The target is a transcriptional regulator from Verrucomicrobiota, possibly a single domain of it.

Target sequence: MALTRDYKETVVARIQRDPKFARLFYAGAIEMLLEGDTAGGLSRLRDLVHAEITFKELARQTGLGEKTLHRMLHRKGNPTARNLGLIVKRIGEDLGITPRVEVGAAR

Starting nanobody, numbered sequentially along the chain: EVQLVESGGGLVQAGESLRLSCAASGSLYNPHTWGWYRQPPGKQREGVAAITIDDTTKYAESVKGRFAISKANAKNTVYLQMNSLRPEDTAVYYCKVSKHGREYWGQGTQVTVSS

In silico complex, binder last:
């Protein structure tokens, strides 16, 4: 029963095969962070790193330790703004997209 | 646009080695799977070796123990080390890359193994 063994394996596979889902999952991670749901946003970023880069390769690209990257993206992680921005940027580059932020006017 | 460029093919004697390379360019980074395929003269294209983003490898039974696939992420390149070559390995070798359900193919490089 492969579908019930590991939810993250299922999400990772879907990110890899479905580019529309991957883009929405990425946008959702950013929205969660901006709304203050840090644990949710970091968890989605972790899944995206597993699917699109790997932690080994992200460590090579950033010069950061692999264990350090895992701690940053743990649900209780607290990456610096610099490291969070770098990780978000690397994932976006891999997906071939750049986030654009729109704000509504408060009137 | 994605481009795949194979190199390293040629004419060699049976028992010798060759190393194929395939570099991806354009906007394609961190492919989910790299693969090597070959098309022998007058036959269908067949899978040879594959490596996934997490470095898991698979080989066709006919090449196990003789061929080794590897990749260099920093160079966006996959390699196929082909040892103990046989005349049966004569084929056009193609690189394939998969990402998000899309497949990209190189134009191929000829490998000819004389007896």
């Amino acid at each position: 029963m492969a579908l019930t063994r590991d939810y993250k394996e299922t999400v990772v596979a879907r990110i890899q095969r479905d580019p529309k889902f991957a883009r929405l999952f990425y946008a959702g991670a950013i929205e969660m962070l901006l709304e203050g749901d840090t644990a949710g946003g970091l968890s989605r970023l972790r899944d995206l790193v597993h699917a699109e880069i790997t932690f080994k390769e992200l460590a090579r690209q950033t010069g950061l330790g692999e264990k350090t990257l895992h701690r940053m993206l743990h649900r209780k992680g607290n990456p610096t703004a610099r490291n969070l921005g770098l990780i978000v940027k690397r994932i976006g580059e891999d997906l071939g997209i750049t986030p654009r932020v729109e704000v509504g006017a408060a009137r | 646009e994605v481009q795949l460029v194979e190199s390293g093919g040629g004419l060699v004697q049976a028992g010798e080695s060759l190393r194929l390379s395939c570099a991806a360019s354009g906007s394609l980074y961190n492919p989910h799977t790299w693969g090597w395929y070959r098309q022998p003269p007058g036959k269908q294209r067949e899978g040879v070796a594959a490596i996934t983003i997490d470095d898991t490898t698979k080989y066709a039974e006919s090449v196990k123990g003789r061929f080794a696939i590897s990749k260099a992420n920093a160079k966006n390149t996959v390699y196929l080390q082909m040892n103990s070559l046989r005349p049966e390995d004569t084929a056009v070798y193609y690189c394939k890359v998969s990402k998000h359900g899309r497949e990209y193919w190189g134009q191929g490089t000829q490998v000819t193994v004389s007896s």

Every structure and every effect on binding described here is a computed prediction, not a measurement.

## Variant 1

Can a variant with I to W at binder position 53 be expected to out-bind the starting design?

Prediction: No, it falls far short. In CDR2, the binder's I53 rests against target E52, I53 and T54. With tryptophan, the complex cannot be placed reliably, perhaps because the ring is too bulky. The starting sequence remains the working design.

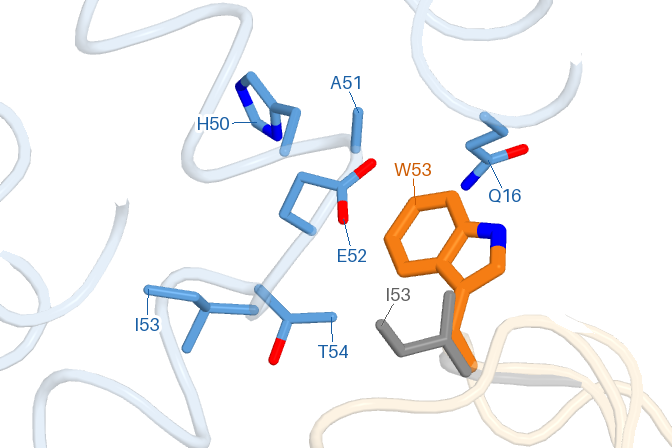
I to W at position 53, overlaid on the earlier pose near target E52, I53 and T54, with the old side chain gray, the new one orange and target residues blue. Only one of the repeated predictions is pictured each time, with dashes for its possible hydrogen bonds; the text goes by what most predictions agree on, which may be fewer bonds.

## Variant 2

With Y to F at position 29, is the binder predicted to become less sticky?

Prediction: No, about equally sticky. In CDR1, tyrosine only grazes target D94, and phenylalanine grazes E93 and D94, so the hydroxyl seems to matter little here. The substitution is not kept.

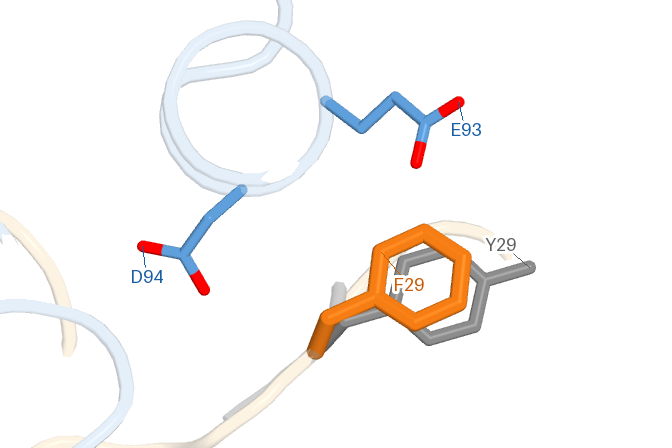
Y to F at position 29, with target E93 and D94.

## Variant 3

True or false: with N to H at position 30 and D to W at position 55, predicted binding falls below the working design's.

Prediction: True, far below. The binder's N30 (CDR1) hydrogen-bonds to target D94, and its D55 (CDR2) forms a salt bridge with target K56. The variant yields no trustworthy arrangement, and either substitution could be responsible.

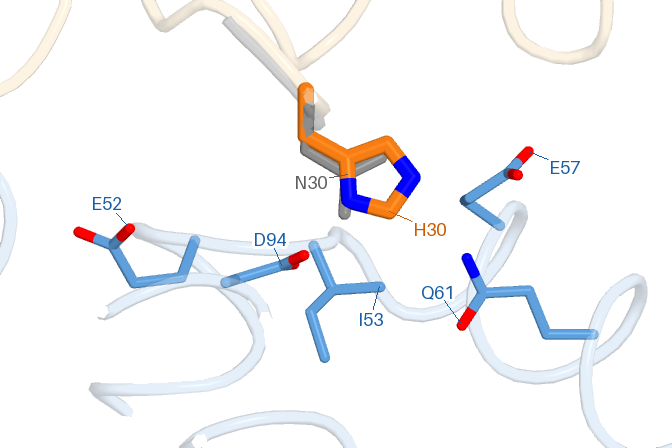
N to H at position 30, with target I53, E57, Q61 and D94.

## Variant 4

Suppose I to V at position 53 and G to Y at position 101 are present. Is a poorer binder expected?

Prediction: Yes, a much poorer one, with no dependable binding geometry. Valine shortens the side chain lying against target E52, I53 and T54. In CDR3, a large ring replaces a glycine that skims target Q16 and R17. Lost packing or crowding could each contribute.

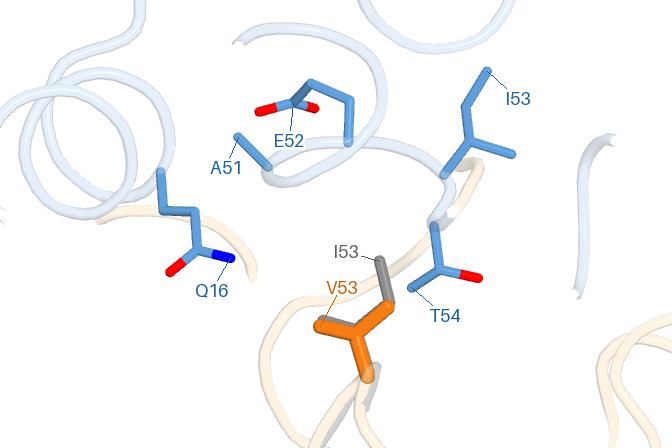
I to V at position 53, overlaid on the earlier pose near target E52, I53 and T54.

## Variant 5

Relative to the working design, is I to T at position 53 expected to raise or lower binding?

Prediction: Lower it sharply, most likely. The variant has no convincing placement on the target. Threonine is branched like isoleucine but smaller and polar, which suggests that packing against target E52, I53 and T54 needs more nonpolar surface.

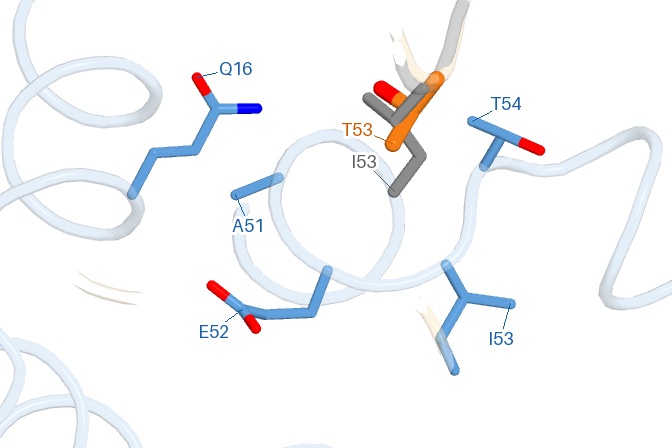
I to T at position 53, overlaid on the earlier pose near target E52, I53 and T54.

## Variant 6

Can a variant with H to L at position 100 be expected to out-bind the working design?

Prediction: No, it roughly ties. This CDR3 histidine lies against target Q16, P19, E52 and L95, hydrogen-bonding to E52 and, backbone to backbone, to Q16. Leucine retains only the packing with P19 and L95, where a better hydrophobic match may offset the lost bonds. Histidine stays.

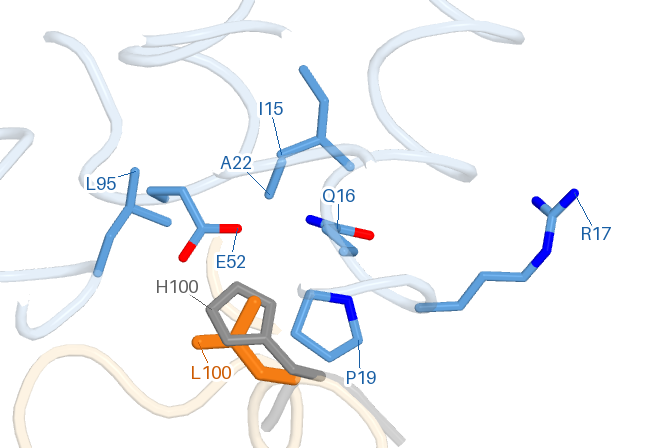
H to L at position 100, with target Q16, P19, E52 and L95.

## Variant 7

With N to V at position 30 and G to A at position 101, is the binder predicted to become less sticky?

Prediction: No, stickier. Valine still hydrogen-bonds to target D94, through its own backbone, and adds nonpolar contact with target I53. Alanine, like glycine, just brushes target Q16 and R17. The binder's K99 gains a hydrogen bond to the backbone of target E52, while its D55 loses the salt bridge to target K56. The new packing is a plausible cause, though the substitutions are not separated. This becomes the working design.

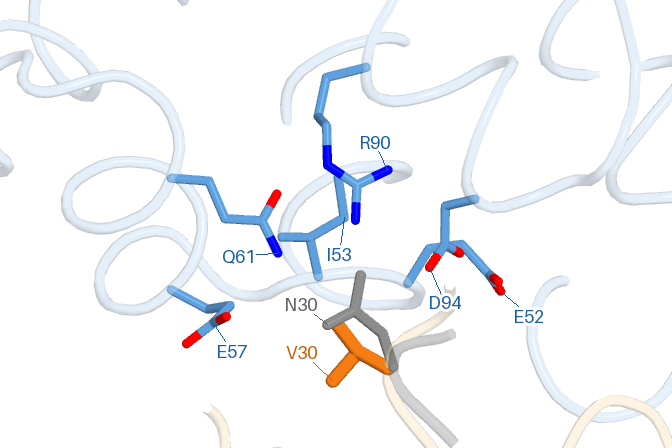
N to V at position 30, with target I53 and D94.

## Variant 8

True or false: with L to M at position 28, the binder is no longer predicted to bind as well as the working design.

Prediction: False; it binds about as well. Neither side chain at this CDR1 position touches the target consistently, which fits the tie. Leucine stays.

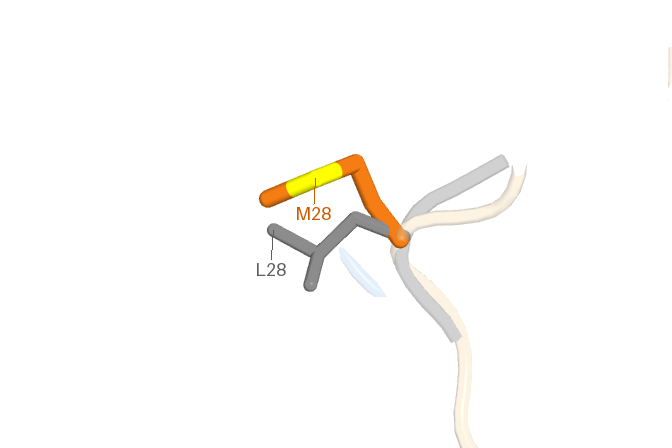
L to M at position 28, with no target residue close enough to draw.

## Variant 9

Suppose H to W at position 32 and I to R at position 53 are present. Is a poorer binder expected?

Prediction: Yes, far poorer, with no reliable complex. The binder's H32 (CDR1) sits against target Q16 and hydrogen-bonds to its backbone and to E52. Tryptophan may not fit there, and arginine puts a long, charged chain where isoleucine packs. Their effects cannot be told apart.

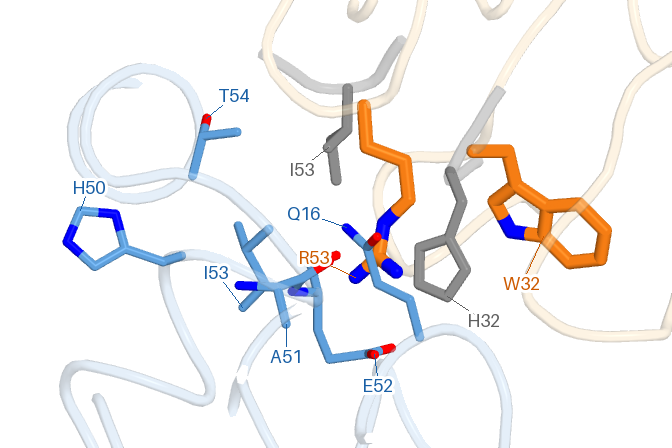
H to W at position 32 and I to R at position 53, overlaid on the earlier pose near target Q16, E52, I53 and T54.

## Variant 10

Are Y to F at position 29 and T to I at position 33 together expected to raise or lower binding?

Prediction: Raise it, most likely. Either ring at 29 lies against target D94, and neither residue at 33 makes lasting target contact. Elsewhere, binder L28 gains a backbone hydrogen bond to target R90, and K99 settles against target E52. Binder H100 bonds to the backbone of target I15 but stops packing with E52, and framework N73 loses its hydrogen bond to target E57.

Phenylalanine alone ties in variant 2, so I33 may shape CDR1 indirectly, but it is never tested alone. Both substitutions enter the working design.

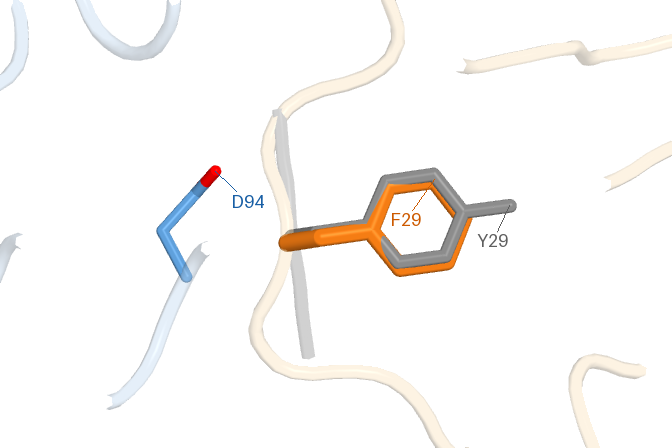
Y to F at position 29, with target D94.

## Variant 11

Can a variant with S to Q at position 98 be expected to out-bind the working design?

Prediction: Yes, it can. Neither residue holds a contact with the target, so the effect is presumably indirect, perhaps through the shape of CDR3. Binder H100 regains packing with target E52 as K99 loses it, and both H32 and H100 give up hydrogen bonds to the backbone of target Q16. These changes do not clearly explain the gain. Glutamine joins the working design.

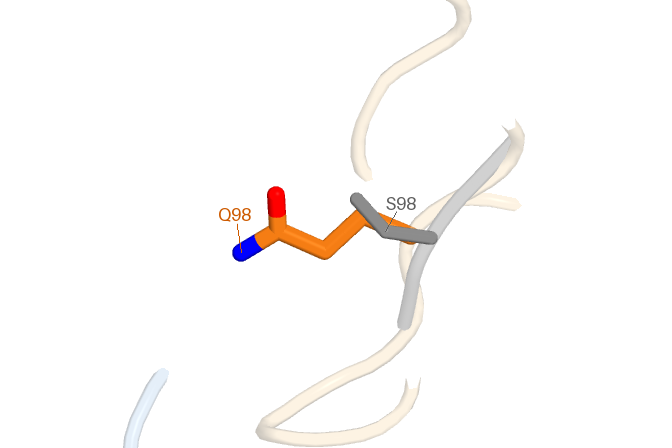
S to Q at position 98, with no target residue close enough to draw.

## Variant 12

With H to Q at position 100, is the binder predicted to become less sticky?

Prediction: Yes, less sticky. Glutamine keeps the hydrogen bond to the backbone of target I15 and the packing with Q16 and P19, but neither touches nor bonds to E52. Leucine also gives up E52, in an earlier background, yet ties; glutamine may lack its compensating hydrophobicity.

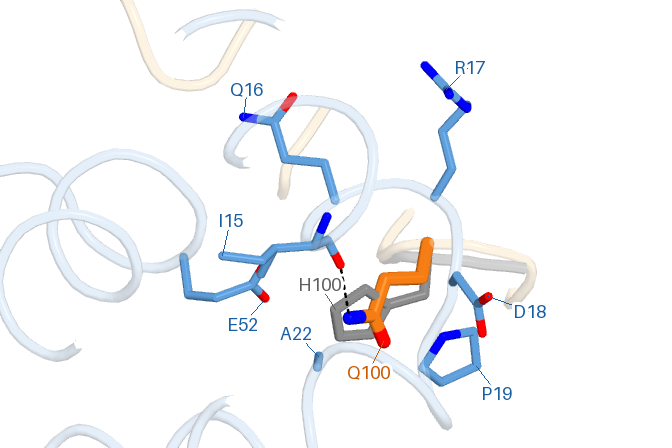
H to Q at position 100, with target I15, Q16, P19 and E52.

## Variant 13

True or false: with F to Y at position 29 and V to N at position 30, predicted binding falls below the working design's.

Prediction: True, by a wide margin. Tyrosine only skims target E93 and D94, whereas phenylalanine rests on D94. Asparagine still meets target I53 and bonds to D94, but sets a polar amide against a nonpolar neighbor. Framework A74 leaves target R60, and the returning salt bridge from binder D55 to target K56 evidently does not compensate.

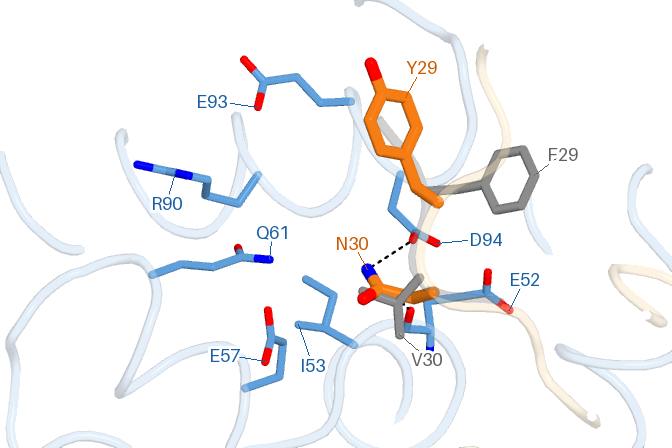
F to Y at position 29 and V to N at position 30, with target I53, E93 and D94.

## Variant 14

Suppose V to N at position 30 and A to G at position 101 are present. Is a poorer binder expected?

Prediction: Yes, much poorer, and it sits differently on the target. Asparagine bonds to target D94 but loses target I53, while glycine grazes target Q16 and R17, which alanine does not steadily reach.

Binder F29 and A74 lose their packing, and K99 its bond to the backbone of target E52. Binder H32 and H100 again bond to the backbone of target Q16, and the D55 salt bridge returns. Asparagine is shared with variant 13, which points to position 30 without isolating it.

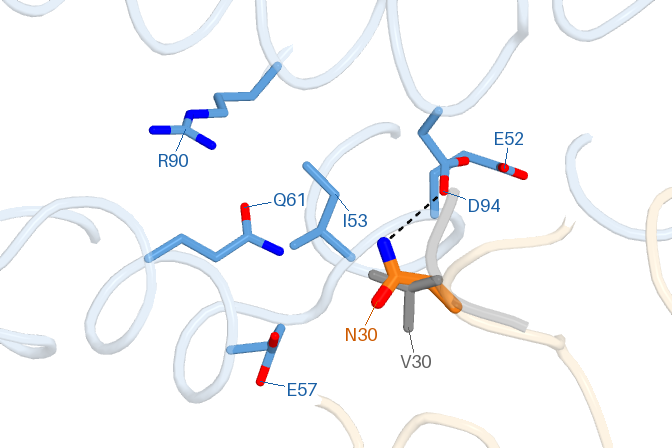
V to N at position 30, with target I53 and D94.

## Variant 15

Is I to V at position 53, on its own, expected to raise or lower binding?

Prediction: Lower it, most likely. Valine reaches target T54 but no longer E52 or I53, and binder H100 also loses its packing with E52. Isoleucine's extra carbon appears necessary to span this patch.

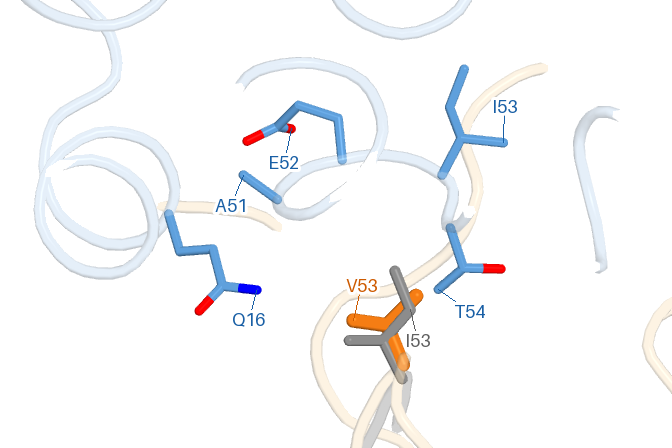
I to V at position 53, with target E52, I53 and T54.

## Variant 16

Can a variant with L to Q at position 28 and V to H at position 30 be expected to out-bind the working design?

Prediction: No, it falls far short. Glutamine loses the backbone hydrogen bond to target R90 and merely brushes E93 and D94. Histidine lies against target I53 and E57 and bonds to Q61 and D94. Binder H32 regains its bond to the backbone of target Q16, but F29 comes off D94. The added contacts may come at the cost of how CDR1 sits.

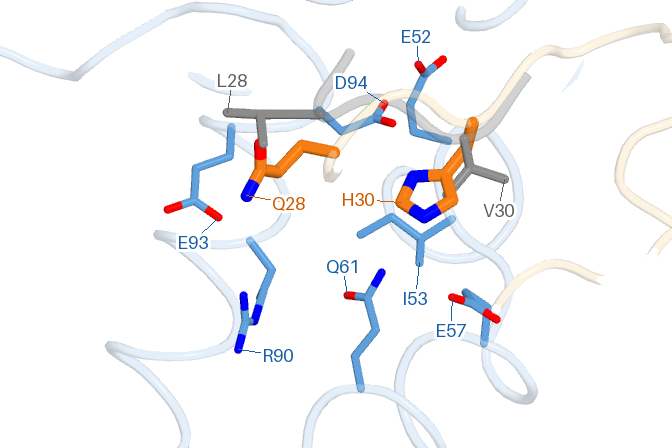
L to Q at position 28 and V to H at position 30, with target I53, E57, Q61, R90 and D94.

## Variant 17

With V to Y at position 30 and H to Y at position 100, is the binder predicted to become less sticky?

Prediction: Yes, far less sticky, and its position on the target is uncertain. Larger rings replace the valine beside target I53 and the histidine among target Q16, P19 and E52. Either site may be overcrowded.

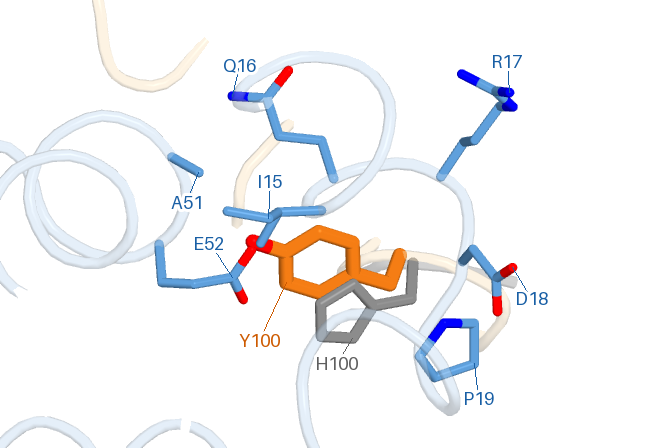
H to Y at position 100, overlaid on the earlier pose near target I15, Q16, P19 and E52.

## Variant 18

True or false: with F to N at position 29 and K to T at position 99, predicted binding falls below the working design's.

Prediction: True, far below, with no credible docking. The binder's K99 forms salt bridges with target E52 and D94, which short, neutral threonine cannot replace. Asparagine also removes the ring that covers D94, so the loss cannot be assigned to charge alone.

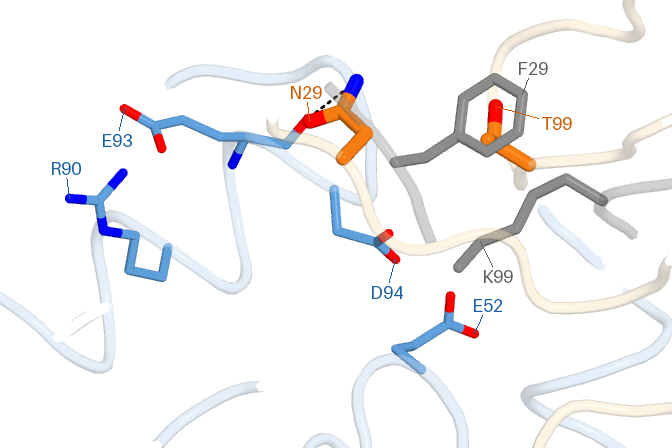
F to N at position 29 and K to T at position 99, with target E52 and D94.

## Variant 19

Suppose I to A at position 53 is present. Is a poorer binder expected?

Prediction: Yes, a far poorer one. Alanine hardly reaches target T54 and loses E52 and I53. Binder A74 leaves target R60, although the D55 salt bridge reappears. The drop exceeds valine's, consistent with a need for enough nonpolar bulk here.

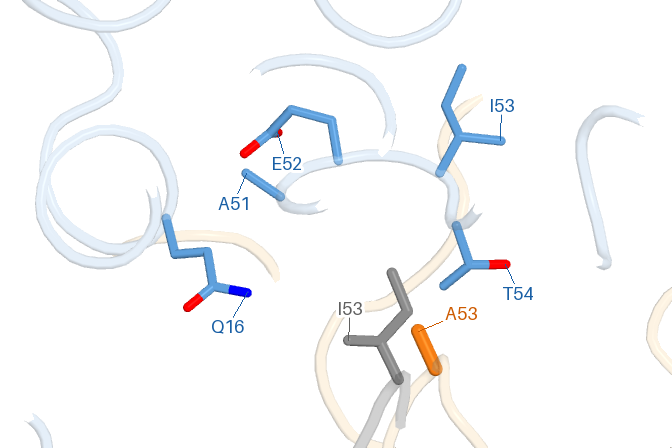
I to A at position 53, with target E52, I53 and T54.

## The resulting design

Variant 11 is the best overall, with a confidently modelled interface and far better predicted binding than the start. It carries Y to F at position 29, N to V at 30, T to I at 33, S to Q at 98 and G to A at 101.

Final sequence: EVQLVESGGGLVQAGESLRLSCAASGSLFVPHIWGWYRQPPGKQREGVAAITIDDTTKYAESVKGRFAISKANAKNTVYLQMNSLRPEDTAVYYCKVQKHAREYWGQGTQVTVSS

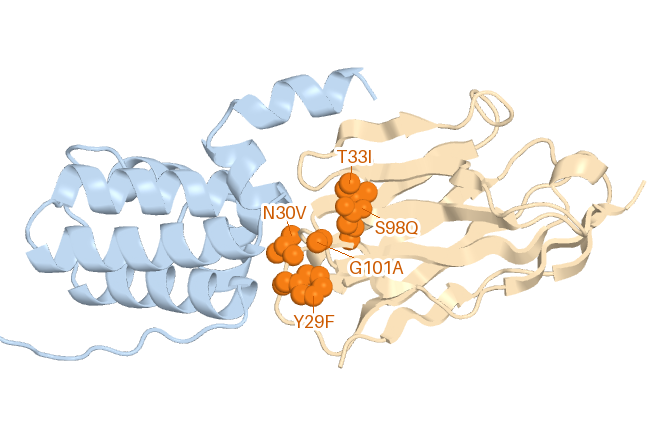
The final complex, with the target pale blue, the binder pale orange and side chains that differ from the start as orange spheres.

## What this target wants

The predictions favor a binder that combines close packing with polar partners for E52 and D94 on the target's helices. Binder position 53 is the clearest case: isoleucine spans target E52, I53 and T54, and smaller, polar or much bulkier replacements all fare worse.

In CDR1, the favored arrangement has a compact, nonpolar valine at 30 against target I53, phenylalanine at 29 over D94, and the backbone of L28 bonding to R90. Positively charged K99 bridges target E52 and D94, while histidines at 32 and 100 lie against Q16 and bond to E52. Leucine at 100 is tolerated in the starting design, whereas glutamine costs predicted binding later. Away from direct contact, the predictions favor Q98, with I33 and A101 supported only in combinations.

They disfavor variants that put polar or large residues at 30, enlarge the rings at 32 or 100, or remove the charge at 99, although these all involve paired substitutions. Nor do they reward extra polar contacts for their own sake: the salt bridge from binder D55 to target K56 returns only in variants predicted to bind much less well.